The surface this antibody covers is a mostly helical patch on a transposase, or possibly on one domain of it. Arginines, a lysine and small polar side chains lie beside a cluster of aromatic rings, so a binder meets both charged and greasy ground. All structures and binding changes described here are a computational model's predictions, not laboratory observations.

Target sequence: MNEDGFFNLAGAIILQAVKDYRGALKTLKKYPYSIEANKMKSNVERFFRSRWYSELTNIDGKMLIKKLRDEVK

The binder is an antibody Fv, numbered sequentially along each chain rather than by an antibody convention.

Starting design: VH: QVQLVQSGAEVKKPGASVKVSCKASGYTSIDDFIQWVRQAPGQGLEWMGEIGVRKGSTEYTENFKDRVTMTRDTSTSTVYMELSSLRSEDTAVYYCARSPGGFHYDGNMDVWGQGTLVTVSS VL: DIQMTQSPSSLSASVGDRVTITCGASENISFWVNWYQQKPGKAPKLLIYGADNLEDGVPSRFSGSGSGTDFTLTISSLQPEDFATYYCQNVYSEPLTFGQGTKVEIK

Folding the sequences together gives this model.
């Protein structure tokens, strides 16, 4: 994959993960015991903390988690 | 399908270094990570560290960071783990294992090498 | 560093018994535990990933459960080929520490 294609894919992956995380957090606010939403939240949080995520972006994954959680308060 | 083949057993004296290779066959993913785990005779598994294939980025445990170096050669699909300043307590079987990267990565070590026995004796 | 503590260290059971092994994490690691089986002289084999997902090719008598700090591997009906040592592993964050292992012996 060429460099331009990689950056476009990386951006799309991160934006989709943000969208999925927002959805999971919103669901958990109303349905805190949802198995599906808890697993999605956990999957996305692990991705944001992963070594693979750090290869896709310089944005700090822990900081991103905090900002997105703060959105739903 | 991926297989990991490690270099053969080594016998070393205290103070020497050992370099263990781990070659992937069928290996095509640059997003994989290679983990290194050792097991002393009769003991449990001890995680030593990992190397990412894409960037060669490494993470080592505190116990090994001053003595271990992991490198990769993408042209041969091979990673290396070098442990220096060997002591008798470094006698162990050393394993490499593959962890897939990716969005749905869950940290599994789903393919393991056969292990390399390193014996450190005077 | 996250410490993983397995219980028991060893056990003996009969073919057909239900076997339960537990693993405690020193801090909340959500669902991020893997379980491995290791037979003497062999490399470990992945059984369960992400607390409760069965790896392809692993018999359905193996299952995992738990979240947070308390995790369980269950063998619903022990078979002679299940004689092995079992390890849990933190896969939440580096270092990816293992539990000390549980040796299962068949009576």
């Amino acid at each position: 994959m060429n460099e331009d294609g990689f950056f476009n894919l990386a951006g799309a992956i991160i934006l989709q993960a943000v969208k999925d995380y927002r959805g999971a957090l919103k669901t958990l606010k109303k349905y805190p015991y949802s198995i599906e939403a808890n697993k999605m939240k956990s999957n996305v949080e692990r991705f944001f903390r992963s070594r693979w995520y750090s290869e896709l972006t310089n944005i700090d994954g822990k900081m991103l988690i905090k900002k997105l959680r703060d959105e739903v308060k | 399908q991926v297989q990991l083949v490690q270099s053969g057993a080594e016998v070393k004296k205290p103070g020497a270094s050992v370099k263990v290779s781990c070659k992937a066959s069928g290996y095509t993913s640059i997003d994989d990570f290679i983990q290194w785990v050792r097991q002393a005779p009769g003991q449990g598994l001890e995680w030593m560290g990992e190397i990412g294939v894409r960037k060669g980025s490494t993470e080592y445990t505190e116990n090994f960071k001053d003595r271990v170096t992991m490198t990769r050669d993408t042209s041969t699909s091979t990673v290396y783990m070098e442990l220096s300043s060997l002591r008798s307590e470094d006698t162990a079987v050393y394993y490499c294992a593959r962890s897939p990267g990716g969005f749905h990565y869950d940290g599994n070590m789903d393919v393991w090498g056969q292990g390399t026995l390193v014996t450190v004796s005077s | 560093d996250i410490q993983m503590t397995q219980s028991p260290s060893s056990l003996s059971a009969s073919v057909g018994d239900r076997v339960t092994i537990t693993c405690g994490a020193s801090e909340n690691i959500s669902f991020w535990v893997n379980w491995y089986q290791q037979k003497p002289g062999k490399a470990p084999k992945l059984l369960i990933y992400g607390a409760d997902n069965l790896e392809d090719g692993v018999p359905s008598r193996f299952s995992g459960s738990g979240s947070g700090t308390d995790f369980t591997l269950t063998i619903s009906s022990l078979q002679p080929e299940d004689f092995a040592t079992y390890y849990c592993q933190n896969v939440y964050s580096e270092p990816l520490t293992f539990g000390q292992g549980t040796k299962v012996e068949i009576k």

At the outset, the heavy-chain loops cover the target's F6, F47, R51 and W52, while the light-chain loops lie along its K39, S42 and N43. Both chains reach target R46. Each round makes its replacements in the running best and is compared with it.

Round 1 tries heavy-chain G107->L in CDR-H3, where the glycine only grazes target R46. The replacement is predicted to be neutral, and the starting design stays the running best. The model cannot place this variant with confidence, so what the leucine touches is unknown.

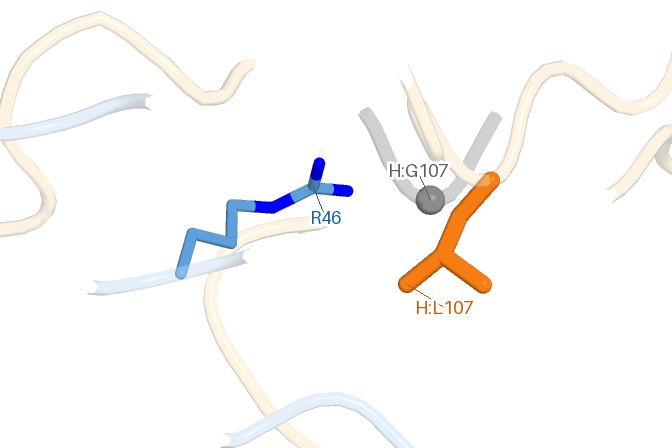
Heavy-chain G107->L beside target R46, with the old side chain in gray, the new one in orange and the target in blue. These views use one predicted model apiece and draw its polar contacts as dashes; only those that persist from model to model count as bonds in the text.

Round 2 makes heavy-chain E59->Q in CDR-H2, at a glutamate on the fringe of target R51. Predicted affinity decreases. There is no reliable structure to inspect, but losing a negative charge near an arginine is a plausible cause.

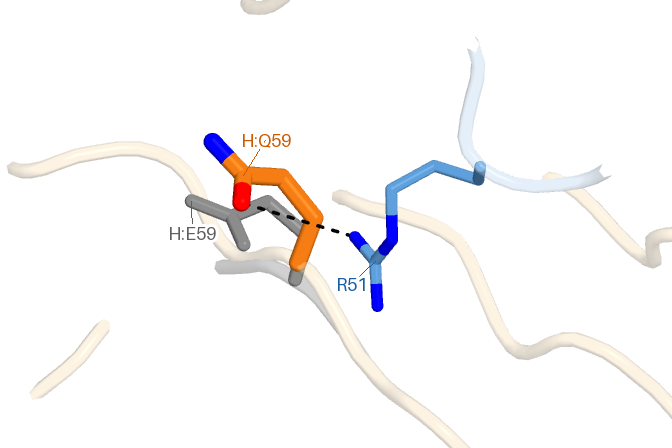
Heavy-chain E59->Q with target R51.

In round 3, heavy-chain D106->I replaces a CDR-H3 aspartate that has a backbone hydrogen bond to target R46. This is predicted to be beneficial and becomes the running best. The isoleucine keeps that bond and also rests against the target's R46, F47 and S50, suggesting that a nonpolar side chain suits the aromatic ring and the arginine's carbon stem. Elsewhere, heavy-chain F33 gains contact with target E55, while heavy-chain E50 loses its salt bridge to target R51.

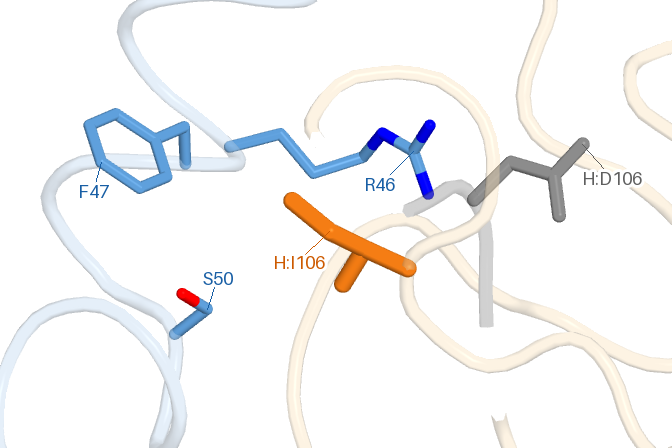
Heavy-chain D106->I among target R46, F47 and S50.

Round 4 tests heavy-chain F103->P. This CDR-H3 phenylalanine lies against the target's M40, N43, V44 and F47, with a backbone hydrogen bond to that asparagine. Predicted affinity is about unchanged, so the replacement is not kept. The proline touches target F47 and W52, apparently trading one patch of contact for another of similar worth.

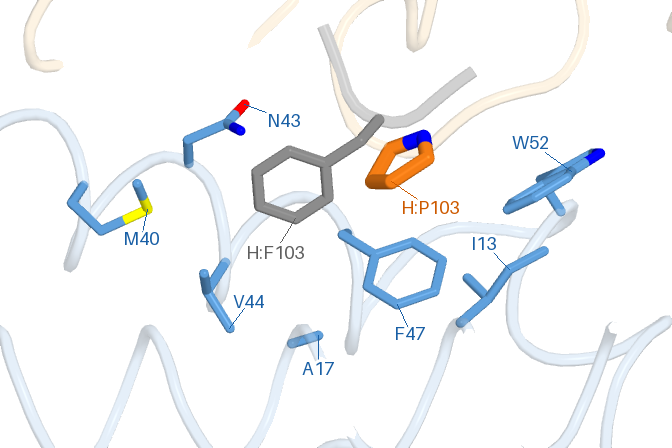
Heavy-chain F103->P with target residues including M40, N43, V44, F47 and W52.

Round 5 combines heavy-chain D31->Y + I106->Y. The aspartate, in CDR-H1, touches and hydrogen-bonds to target W52, and the isoleucine sits against target R46, F47 and S50. By the model, the variant is less likely to bind. Heavy-chain Y31 spreads over the target's F6, L9, W52 and L56, while heavy-chain Y106 meets target S50 and W52 but no longer packs against R46 and F47. That loss may matter, though neither tyrosine is tested alone.

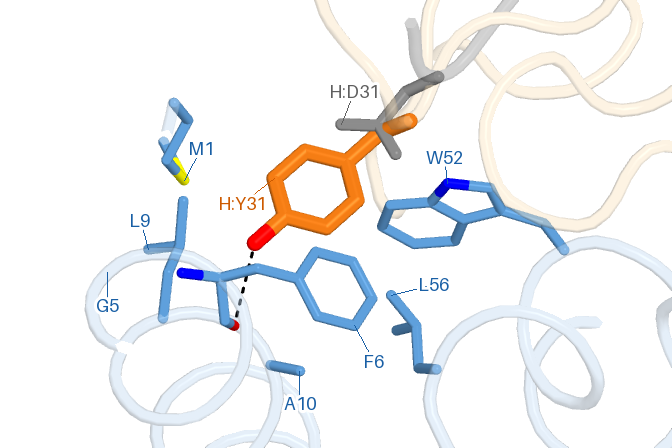
Heavy-chain D31->Y with target residues including F6, L9, W52 and L56.

Round 6 makes light-chain E94->K in CDR-L3, where the glutamate forms a salt bridge with target R51. The predicted effect is strongly negative. No trustworthy pose emerges, but the likely problem is that an attraction to the arginine has become a repulsion.

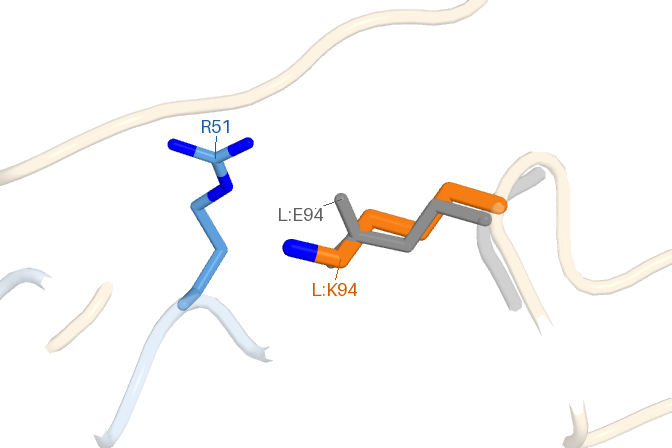
Light-chain E94->K near target R51, with the variant laid onto the earlier design's pose.

Heavy-chain G52->D, in round 7, changes a CDR-H2 glycine that just brushes target E55. Predicted affinity decreases sharply. The variant's placement is uncertain, so any reason is tentative: there may be no room for a side chain, or the new acid may repel the target's glutamate.

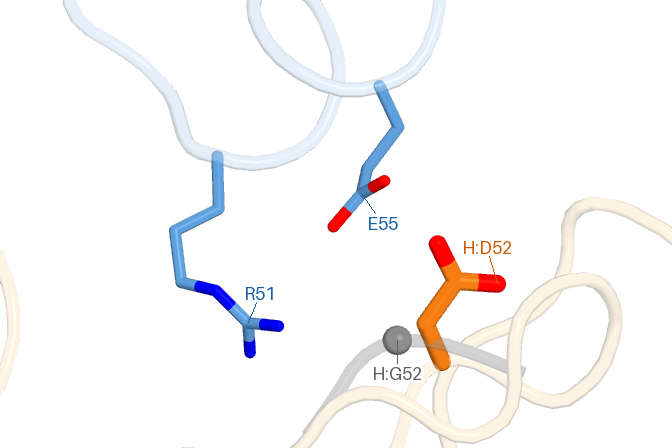
Heavy-chain G52->D with target R51 and E55.

Round 8 pairs heavy-chain D31->T + F103->P. The aspartate contacts and hydrogen-bonds to target W52, and the phenylalanine covers target M40, N43, V44 and F47. Predicted affinity increases, and both replacements join heavy-chain I106 in the running best.

The threonine touches target F6 and W52, with a backbone hydrogen bond to the latter, and the proline nestles against target I13, F47 and W52. Heavy-chain R54 also gains a salt bridge to target E3. Since the proline alone is neutral, the threonine makes the difference, either by itself or in cooperation with it. A small, uncharged residue may suit this aromatic neighborhood better than an acid does.

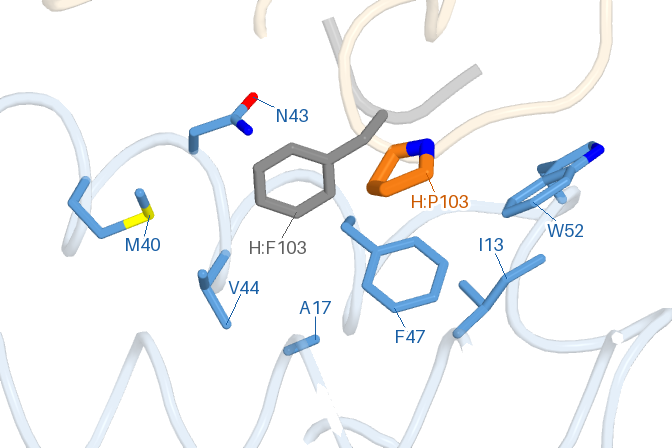
Heavy-chain F103->P with target residues including I13, F47 and W52.

Round 9 brings heavy-chain V53->G + light-chain V91->L. The first valine, in CDR-H2, has only marginal contact with target E55; the second, in CDR-L3, has a backbone hydrogen bond to target R46. The pair is predicted to be harmful. Both contacts survive, so they do not explain the result. Elsewhere, heavy-chain R54 loses a hydrogen bond to the backbone of target E55 and light-chain W32 leaves target K39, perhaps reflecting small shifts in the loops.

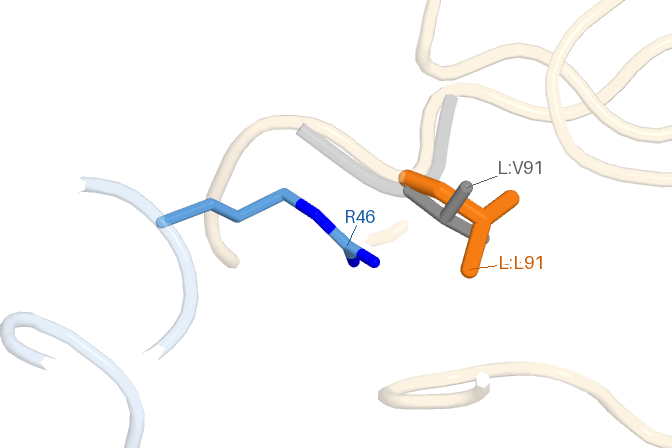
Light-chain V91->L beside target R46.

Round 10 changes neighbors in CDR-L1 with light-chain S30->F + F31->L. The serine hydrogen-bonds to target S42, and the phenylalanine leans on target K39. The model finds this variant much less likely to bind. The new side chains touch the same partners, but the serine's hydrogen bond is gone, light-chain W32 loses target K39, and heavy-chain I106 loses target W52. A bulky ring may be a poor partner for the target's hydroxyl, although either replacement could be responsible.

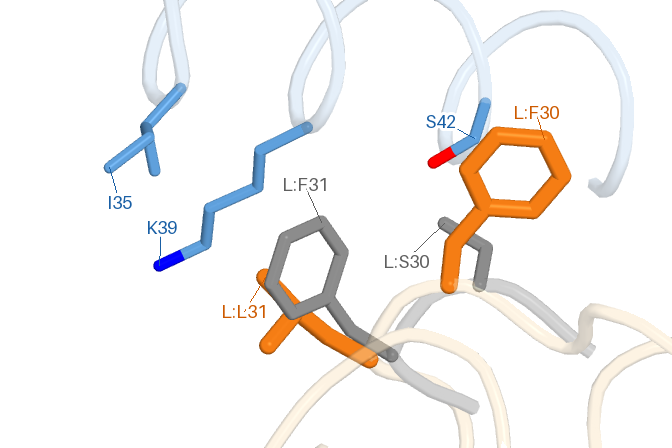
Light-chain S30->F + F31->L with target I35, K39 and S42.

Round 11 tries light-chain S30->D, at the same serine that hydrogen-bonds to target S42. The replacement is predicted to be helpful and is carried into the running best. Aspartate preserves the bond and adds packing against that target serine. Heavy-chain E50 regains its salt bridge to target R51, and light-chain G50 adds a backbone hydrogen bond to target K39. A short, negatively charged acceptor probably suits a helix that offers a hydroxyl amid positive charges.

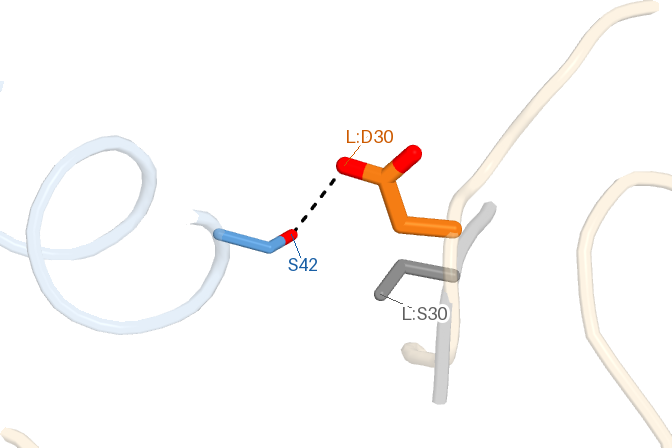
Light-chain S30->D beside target S42.

In round 12, light-chain W32->Y replaces the CDR-L1 tryptophan that spans target K39, S42, N43 and R46 and hydrogen-bonds to the serine. It is predicted to be strongly deleterious. Tyrosine hydrogen-bonds to target S42 and N43 but packs only against R46. Farther off, heavy-chain T31 loses target W52, and heavy-chain R54 loses its salt bridge to target E3. Added hydrogen bonding seems unable to make up for the broad face of the larger ring.

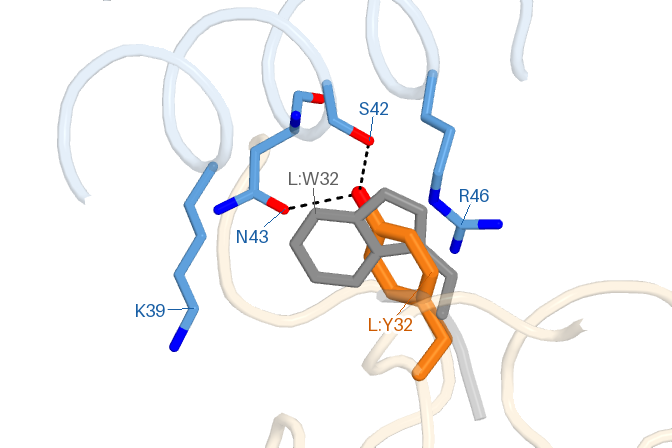
Light-chain W32->Y with target K39, S42, N43 and R46.

Round 13 makes heavy-chain G101->P, at a CDR-H3 glycine in glancing contact with target W52. Predicted affinity decreases greatly. The proline reaches target I13, while heavy-chain T31 gives up its packing and backbone hydrogen bond with target W52 and meets target F6 and L56 instead. Proline restricts the backbone far more than glycine, so it may reshape the loop and displace its neighbors.

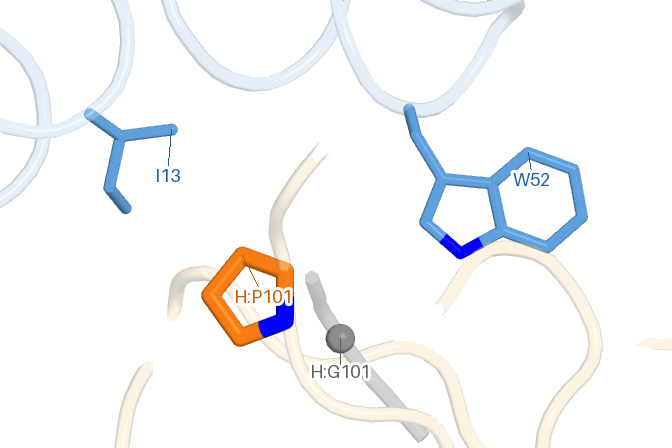
Heavy-chain G101->P with target I13 and W52.

Round 14 applies light-chain W32->Y + D52->S. The tryptophan covers target K39, S42, N43 and R46, and the CDR-L2 aspartate forms a salt bridge with that lysine. Together they are predicted to be very harmful. The tyrosine again hydrogen-bonds to target S42 and N43 with narrower packing, and the serine offers target K39 a hydrogen bond in place of the charge pair. The tyrosine could account for the drop on its own, leaving the serine's share unclear.

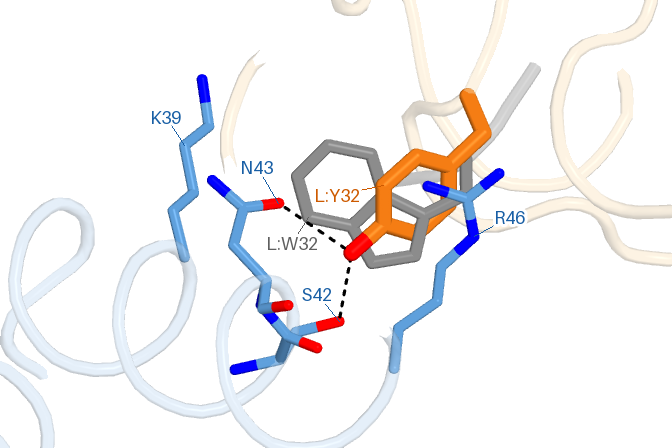
Light-chain W32->Y in round 14, with target K39, S42, N43 and R46.

Round 15 takes light-chain W32->Y + E94->L, changing the same helix-spanning tryptophan and the glutamate that pairs with target R51. By the model, binding is far less likely. The tyrosine bonds to target S42 and N43 and rests on R46, while the leucine scarcely reaches target R51. Reduced ring contact and the missing salt bridge may both contribute.

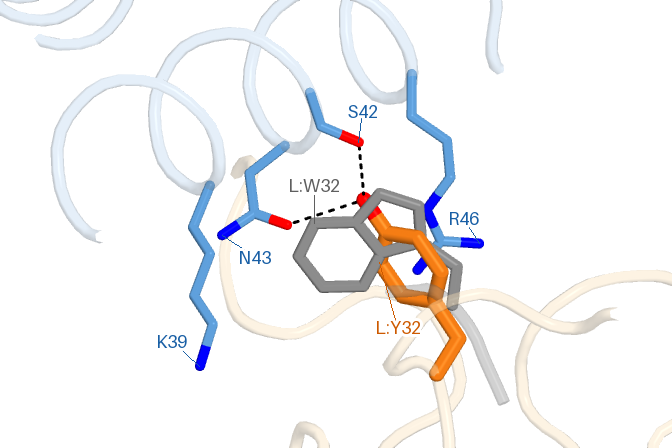
Light-chain W32->Y in round 15, beside target K39, S42, N43 and R46.

Round 16 joins heavy-chain G101->P + light-chain W32->Y. The glycine skims target W52, and the tryptophan lies across target K39, S42, N43 and R46. The predicted effect is large and negative. The proline touches target I13, the tyrosine keeps its packing only with target R46, and heavy-chain T31 again loses target W52. Each replacement is unfavorable alone, and neither appears to compensate for the other.

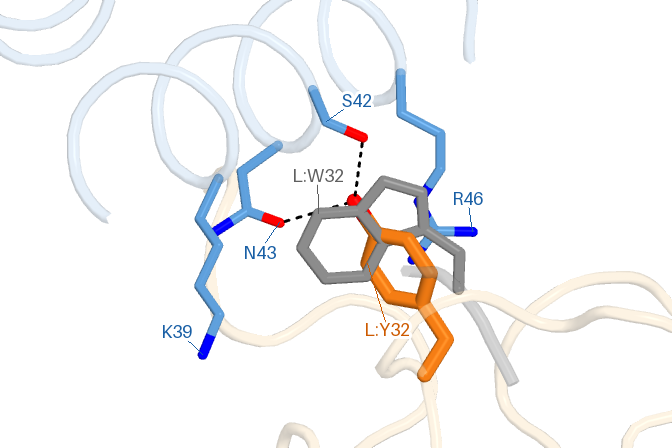
Light-chain W32->Y in round 16, alongside target K39, S42, N43 and R46.

The best design overall is the one from round 11, carrying heavy-chain D31->T + F103->P + D106->I and light-chain S30->D. Its predicted affinity is far higher than the starting design's, and its interface is modelled with confidence.

Final design: VH: QVQLVQSGAEVKKPGASVKVSCKASGYTSITDFIQWVRQAPGQGLEWMGEIGVRKGSTEYTENFKDRVTMTRDTSTSTVYMELSSLRSEDTAVYYCARSPGGPHYIGNMDVWGQGTLVTVSS VL: DIQMTQSPSSLSASVGDRVTITCGASENIDFWVNWYQQKPGKAPKLLIYGADNLEDGVPSRFSGSGSGTDFTLTISSLQPEDFATYYCQNVYSEPLTFGQGTKVEIK

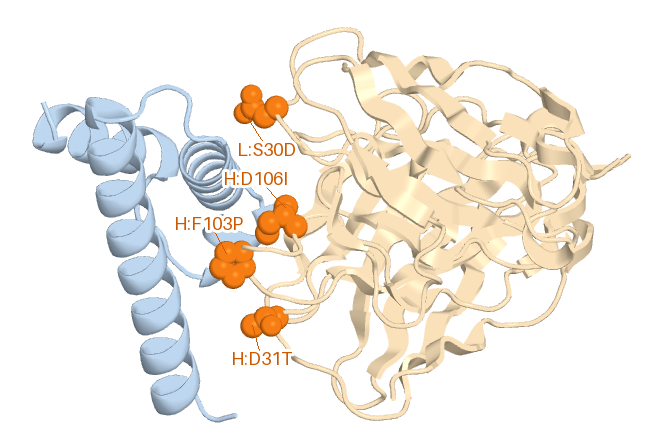
The whole final complex, with the target in pale blue, the binder in pale orange and the side chains that differ from the start as orange spheres.

On this target's aromatic patch, the predictions favor compact, uncharged side chains: heavy-chain T31 against target W52, heavy-chain P103 against target I13, F47 and W52, and heavy-chain I106 against target R46, S50 and W52. The isoleucine is supported by itself, and the threonine and proline as a pair. Along the polar stretch from target K39 to R46, they favor the broad ring of light-chain W32, with a short hydrogen-bond acceptor, light-chain D30, facing target S42.

They also favor complementary charges. Target R51 is met by heavy-chain E50 and E59 and light-chain E94, and replacing either of the latter two lowers predicted affinity. Light-chain D52 pairs with target K39 and heavy-chain R54 with target E3, though neither pairing is tested in isolation.

The predictions argue against neutralizing or reversing the acids around target R51, shrinking light-chain W32 to tyrosine, or putting aspartate at heavy-chain G52 or proline at heavy-chain G101. Large aromatics at heavy-chain 31 and 106 or light-chain 30 also look unpromising, though that evidence comes only from paired replacements. A new contact is best weighed against what it displaces, since several variants reach fresh parts of this target and are still predicted to bind less well.